The target was diadenosine tetraphosphate hydrolase from Bacteroidota. Its binding site spanned strands, helices and loops, and mixed charged and polar side chains with hydrophobic ones.

Target sequence: MIDFTNIEYLKNGNPRQIQAYKTLTENKVLEILAEFDPILAGTIPINIDIENSDLDIICYWENKTDFITKITSAFENKTDFKIWEANIDEHESVIANFKIEEFEIEIFGQNVPTQNQNGYKHMVIEHKILQSKDENFRLEIIKLKQNGYKTEPAFGKLLGLKNNPYKELLDYQV

The starting design was a three-helix minibinder of 65 residues: MKYLEKYKKIFNKENEKAIEEYLKKNPNPTADELFEVVMKYHEGGSPEYYWEITEELLKEFRKEQ

Predicted structure:
């Protein structure tokens, strides 16, 4: 099982994982976010990335305004910087998007500890499923994603889930 | 069109048009079929959020039939 609480596992991974490691460390992205319990989530950590896969960083804030101020101060000069708010899963959420080098980066913050956020839970269960299946399963996930599927729906399709894959994966037994 | 009124703050104009045109041609989609249309023009944010909106949108559309 990979320790997802740091990015050292990316160092010797696939080409995009190695590039992600370099970009995040040289720009001190996780160091800047350190007070917000940051975790890199999404497809790159679990080796199902495609050519344009983003860097998704989930964060925990206790004070929303302080989080917005910190993100803006740190990243507002990055290419295509945007920050906005939404209610997601009945939680106030702050989303920031920007680019560094070849990566689109999304920072997603809630008043929920990061290991209790769905982004982390989905990544962990998807990792476990990938470990339980063969290489052909992983390649089929990648193929679906290349054809436009989002990650959880792609897992849902291959696993035969019939309803909301974002909810059903949370209870999936490996 | 009432089924989209609740979501005008969430969808851009291209996305709204695509959803309307799709539902006129395909009035009985599955949630994952409509979800692909919803996600076609989105400008970021959580796909899980848009999946739940898709399910609500489909329920509202069916009520207006």

All structures and outcomes here were computed from modelled interfaces rather than measured.

At the start, the binder engaged mainly through helix 3 and the preceding loop. Its S46 rested against target I88, while its P47, E48 and W51 gathered around target Y166. Binder E48 also hydrogen-bonded to target N118, and binder E52 formed a salt bridge with target K167. Each round was compared with the baseline, the best design up to that point.

## Round 1: Position 42

The loop edit H42→Y ranked better. Histidine had only grazed target K150, whereas tyrosine lay against it, plausibly because a larger ring covers more of lysine's hydrocarbon stem. Nearby, binder E43 gained a salt bridge with target K82, and binder G45 a backbone hydrogen bond to target E106. The edit was carried forward.

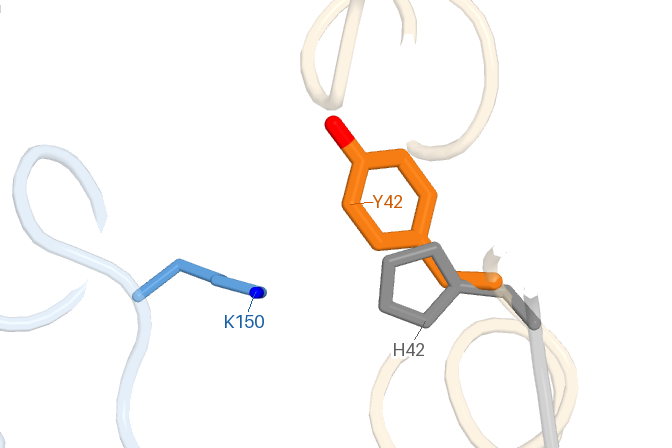
H42→Y beside target K150, with the old side chain in gray, the new one in orange and the target in blue. Each close-up shows one of several predicted models, with close polar atoms joined by dashes; only those that persist from model to model count as bonds in the text.

## Round 2: Positions 36 and 52

With E36→F in helix 2 and E52→N in helix 3, predicted affinity rose. Binder E36 had hardly reached target Y149, but phenylalanine settled against both G148 and Y149, offering a flat face to that target loop.

Binder N52 gave up the salt bridge to target K167, hydrogen-bonded to target N164 instead, and removed a negative charge near target D89. Better packing, less repulsion or both could have accounted for the gain. Both edits joined the baseline.

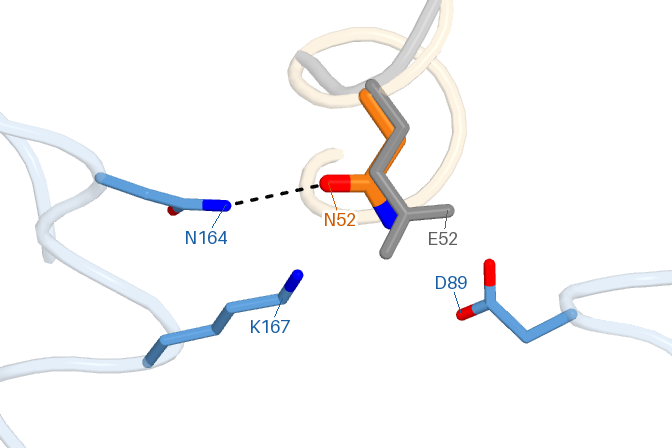
E52→N with target D89, N164 and K167.

## Round 3: Positions 22, 35 and 51

The combination of Y22→K, F35→H and W51→Y ranked far better. In helix 2, binder H35 kept phenylalanine's contact with target K150 but exchanged target P153 for Y166. In helix 3, the smaller Y51 also let go of target P153 while staying against N164, P165 and Y166. Position 22, in helix 1, made no lasting contact in either form.

Elsewhere, binder F36 reached target N147, binder P47 met target K150, and binder E48 nestled against target N118. The smaller rings may have let the whole binder seat more closely, though no single edit could be credited. All three were kept.

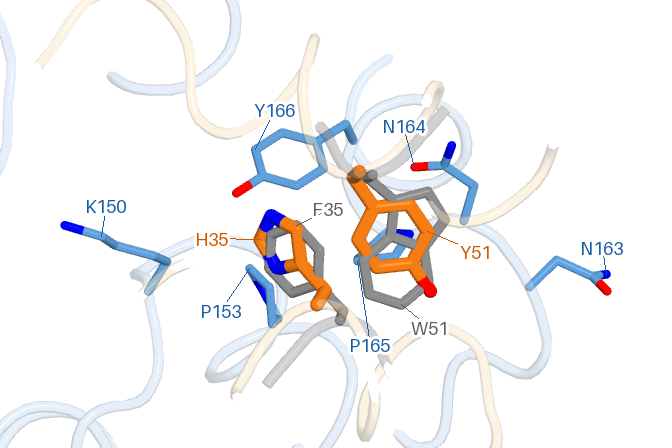
W51→Y and F35→H among target K150, P153, N164, P165 and Y166.

## Round 4: Positions 43, 47, 51 and 55

Predicted affinity fell sharply with E43→M, P47→K, Y51→Q and E55→N. The variant could not be placed reliably on the target, so only the old contacts offered clues. In helix 3, binder P47 had rested on target K150, binder Y51 had covered target N164 through Y166, and binder E55 had hydrogen-bonded to target N164. Loop residue E43 had made only glancing contact. Putting a lysine beside target K150 and removing an aromatic ring were both plausible costs. The baseline stood.

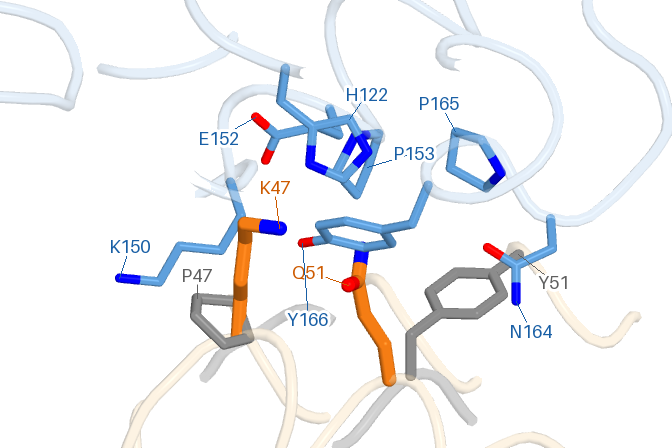
Y51→Q and P47→K, overlaid on the earlier design's pose, near target K150, N164, P165 and Y166.

## Round 5: Position 53

I53→V, in helix 3, left the ranking about the same. Neither side chain made sustained contact with the target, consistent with little effect from trimming one carbon. The edit was not adopted in this round.

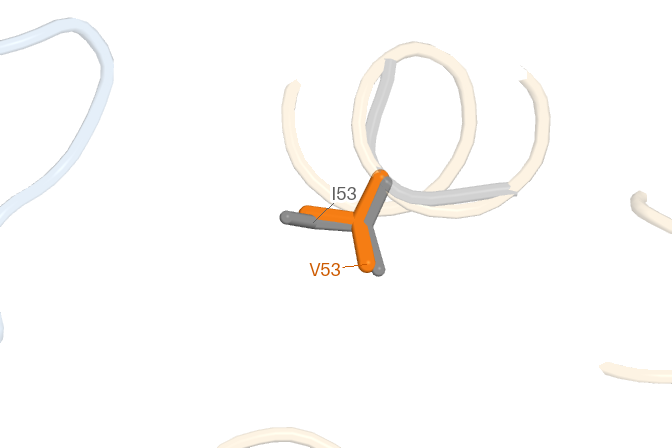
I53→V, with no target residue near enough to draw.

## Round 6: Positions 14, 15, 20 and 53

E14→K, N15→Q and E20→I in helix 1, together with I53→V, ranked better. None of these positions engaged the target steadily before or after, so the contacts did not explain the gain. An effect on the binder's fold or overall charge was possible. All four edits entered the baseline.

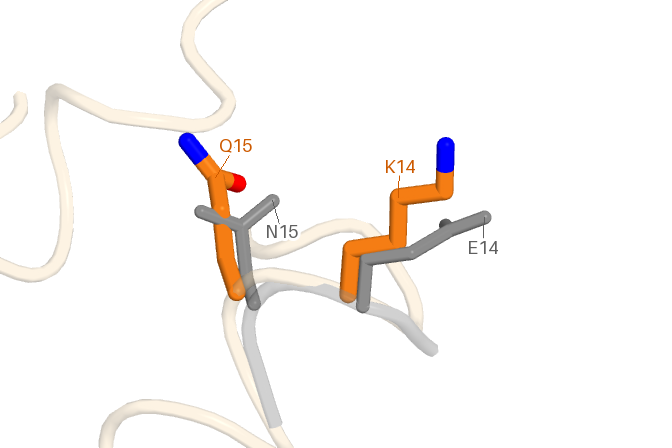
E14→K and N15→Q, with no target residue close enough to show.

## Round 7: Positions 43, 46 and 49

The variant carrying E43→G, S46→M and Y49→F ranked worse. In the loop, binder G43 made a backbone hydrogen bond to target K82, and binder M46 added target F108 to the existing contact with I88. In helix 3, however, F49 kept target I88 but lost tyrosine's contact with target D89. Binder N52 also lost a hydrogen bond to D89 that it had acquired by this stage. Those losses, or a more flexible loop, may have outweighed the additions, and the edits were dropped.

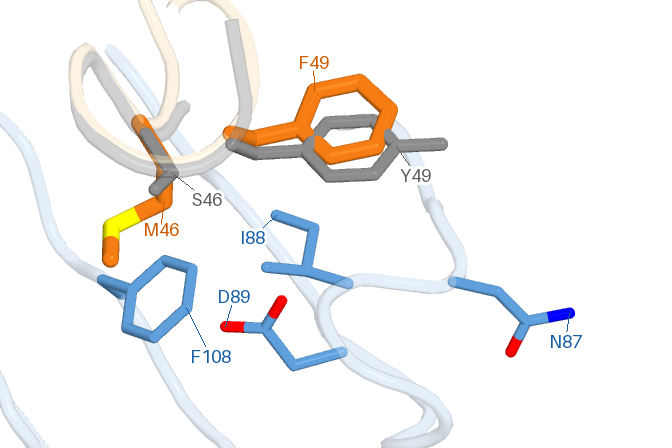
S46→M and Y49→F beside target I88, D89 and F108.

## Round 8: Isoleucine at 48

E48→I, in helix 3, lowered predicted affinity greatly. Glutamate had hydrogen-bonded to target N118 and lain against N118 and Y166, despite sitting near the like charge of target D89. With isoleucine, no dependable bound arrangement emerged. Its branched hydrocarbon side chain cannot hydrogen-bond, which suggested that glutamate's polar contact and shape were worth more than relief from repulsion. E48 stayed.

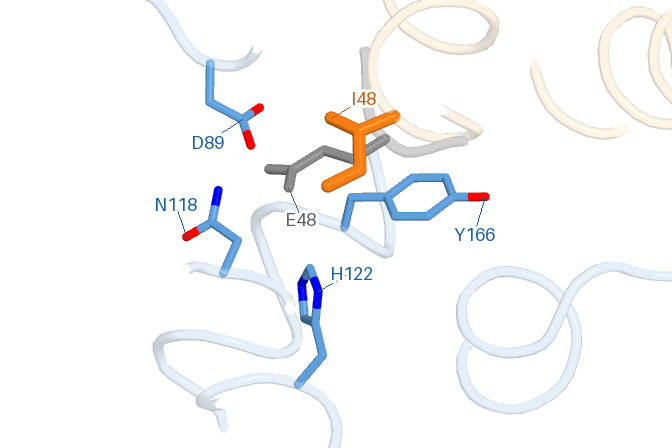
E48→I with target D89, N118, H122 and Y166.

## Round 9: Lysine at 48

The charge reversal E48→K ranked far worse. Lysine might in principle have paired with target D89, but the variant's position on the target was too uncertain to assign contacts. Unlike glutamate, its charged tip cannot accept a hydrogen bond, so disruption of the link to target N118 was again a reasonable inference. The baseline was unchanged.

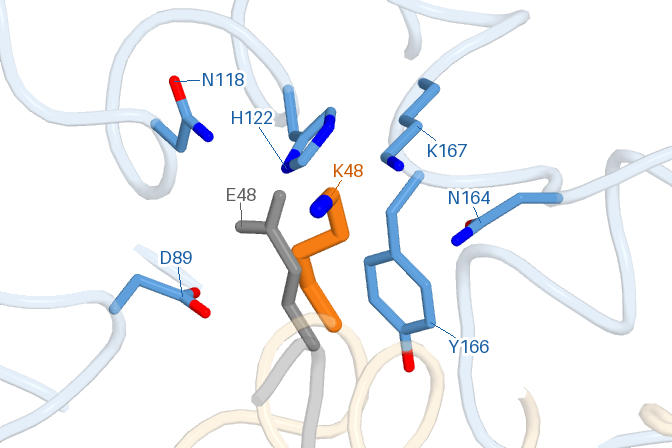
E48→K, overlaid on the earlier design's pose, near target D89, N118 and Y166.

## Round 10: Positions 43 and 55

After E43→M and E55→Q, predicted affinity fell. Binder M43 skimmed target K82, W84 and N97 much as glutamate had. Binder Q55 preserved the contacts with target N164, and both it and binder Y51 gained hydrogen bonds to the backbone of target N163. Meanwhile, binder H35 lost target K150, and binder N52 lost its bond to target D89. Tightening one edge of the interface may have loosened other parts. Neither edit was kept.

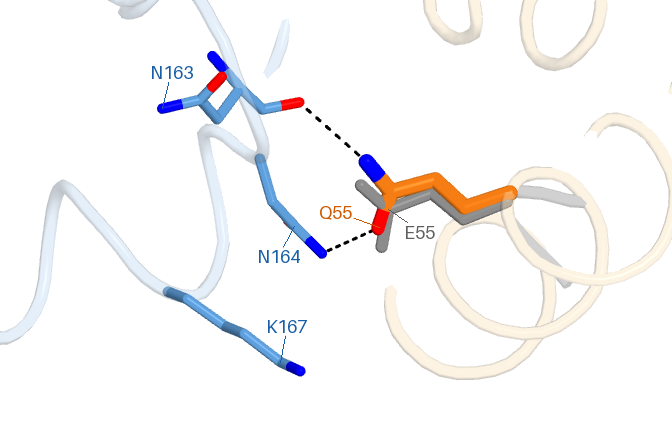
E55→Q beside target N163, N164 and K167.

## Round 11: Positions 32, 43 and 49

Together, D32→R, E43→D and Y49→F ranked far worse. In helix 2, binder D32 had just brushed target P165, while the longer arginine hydrogen-bonded to the backbone of target L161 and N163. Binder D43 remained marginal, F49 again lacked contact with target D89, and binder H35 came away from target K150. The new bonds apparently could not make up for the disturbed packing, and the variant was set aside.

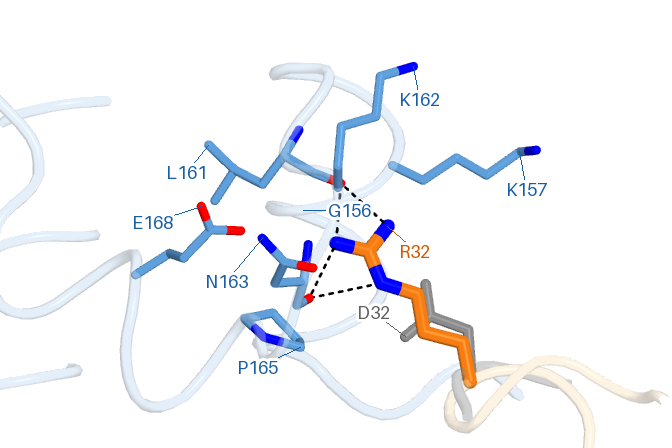
D32→R near target L161, N163 and P165.

## Round 12: Positions 32, 36, 43 and 52

D32→Q, F36→L, E43→D and N52→A brought a large fall in predicted affinity. Binder Q32 gained contact with target Y149, but binder L36 no longer reached target N147, and binder D43 drifted out of contact. Alanine at 52 could not make asparagine's hydrogen bonds to target D89 and N164.

The losses spread: binder H35 left target K150 and Y166, and binder G45 lost its backbone bond to target E106. This suggested a broadly loosened interface. None of the edits was retained.

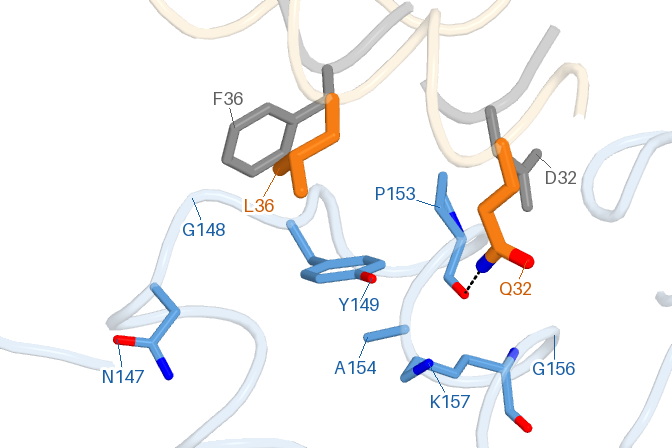
F36→L and D32→Q with target N147, G148 and Y149.

## Round 13: Positions 42, 45 and 47

With Y42→V, G45→F and P47→R, the design ranked far worse. The short valine lost tyrosine's contact with target K150. Binder F45 only grazed target A86, I88 and E106 and lacked glycine's backbone hydrogen bond, perhaps because a bulky residue changed the loop's shape. Binder R47 lay against target K150 and Y166 but brought a positive charge close to that lysine. Any of these could have hurt, and the baseline held.

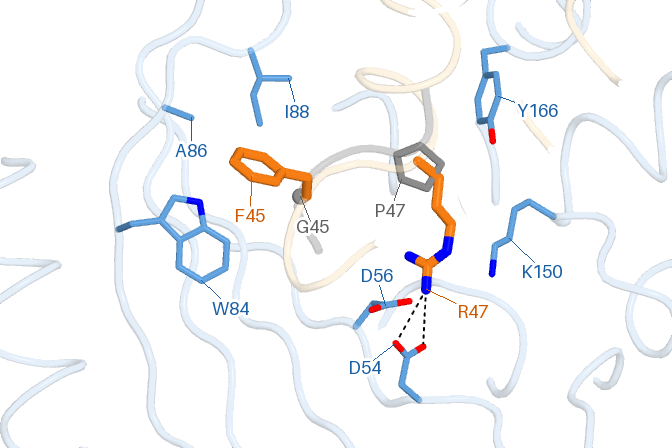
G45→F and P47→R among target A86, I88, K150 and Y166.

## Round 14: Positions 32, 36 and 47

D32→Q, F36→R and P47→A sent predicted affinity steeply down. Binder Q32 met target P153, and binder A47 still touched target K150. Arginine at 36 hydrogen-bonded to the backbone of target N147 and stayed against Y149 but lost G148, while binder N52 lost its bond to target D89. Removing the aromatic face at 36 or proline's rigidity at the start of helix 3 may have been costly. The edits were discarded.

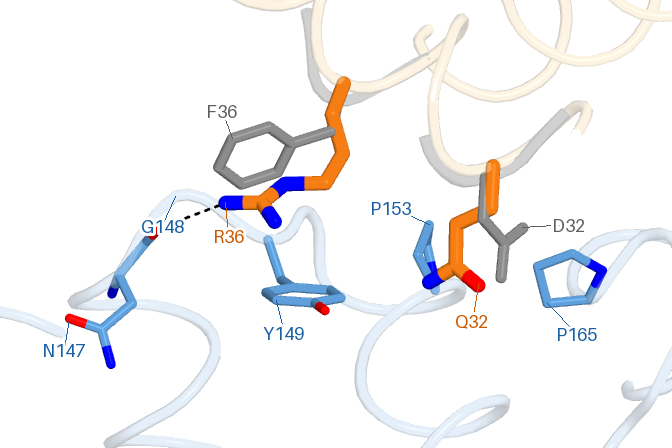
F36→R and D32→Q beside target N147, G148, Y149 and P153.

## Round 15: Positions 39, 44, 48 and 49

The set M39→F, G44→N, E48→K and Y49→W ranked far worse and yielded no trustworthy placement. In the baseline, binder M39 in helix 2 had leaned on target K150, binder G44 had skirted target W84 and E106, and binder Y49 had covered target I88 and D89. Since E48→K alone had caused a large fall, little could be inferred about its companions. None was carried forward.

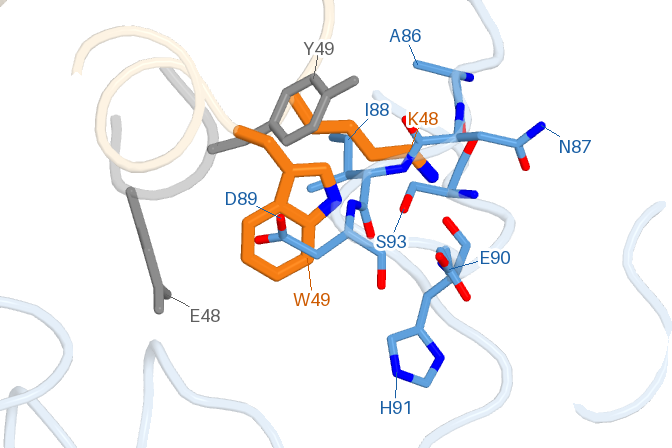
E48→K and Y49→W, overlaid on the earlier design's pose, near target N87, I88 and D89.

## Round 16: Positions 48 and 49

Pairing E48→S with Y49→H reduced predicted affinity sharply. Serine still touched target Y166 but lost target N118, probably because it was too short. Histidine kept target I88 but not D89, and binder N52 also lost its bond to D89. A backbone hydrogen bond from binder E43 to target K82 and contact between binder P47 and target Y166 appeared, evidently without compensating. The baseline remained.

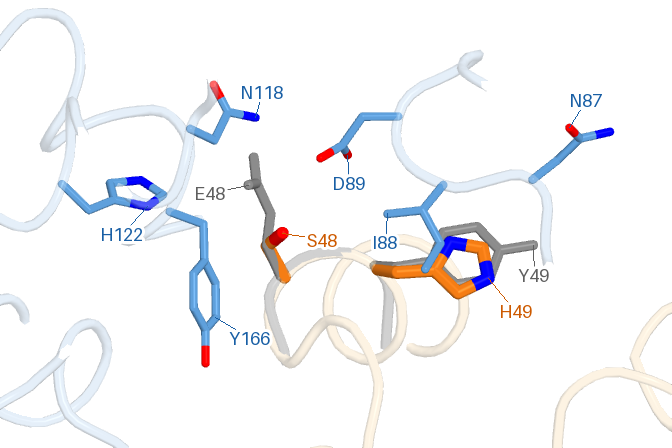
E48→S and Y49→H with target I88, D89, N118 and Y166.

## The resulting design

The best design overall came from round 6 and ranked far better than the start, with a confidently predicted interface. It carried E14→K, N15→Q, E20→I, Y22→K, F35→H, E36→F, H42→Y, W51→Y, E52→N and I53→V.

Final sequence: MKYLEKYKKIFNKKQEKAIIEKLKKNPNPTADELHFVVMKYYEGGSPEYYYNVTEELLKEFRKEQ

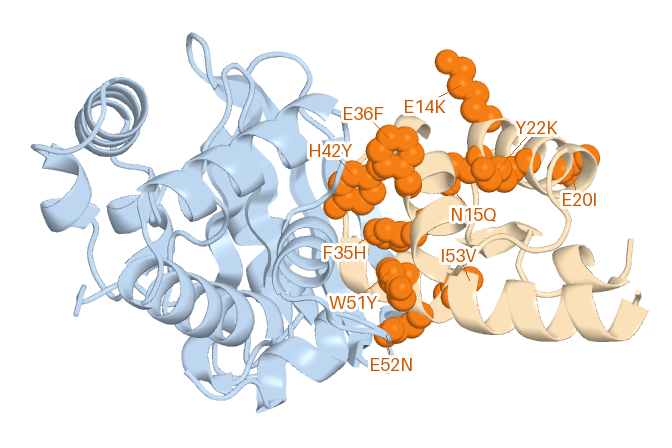
The final complex, with the target in pale blue, the binder in pale orange and side chains that differ from the start as orange spheres.

## What this target wanted

The predictions favored an interface carried by helix 2, helix 3 and the loop between them. Single edits gave the clearest evidence, supporting tyrosine at binder position 42 against target K150, and glutamate at 48 reaching target N118. Isoleucine and lysine at 48 were strongly disfavored, even though both removed a like charge near target D89.

Evidence from combined edits was less direct. It favored aromatic rings at binder positions 36, against target N147 through Y149, and 51, against target N164 through Y166. Binder H35, M39 and P47 completed the packing around target K150, and glycine at 45 suited the backbone bond to target E106. Binder Y49 covered target I88 and D89, the neutral amide of binder N52 linked target D89 and N164, and binder E55 also hydrogen-bonded to N164.

The predictions disfavored variants with positive charge at binder position 47, bulk at 45, or the loss of a ring at 36, 42 or 51. They also ranked variants worse when new peripheral hydrogen bonds came at the expense of established contacts around target K150 and D89.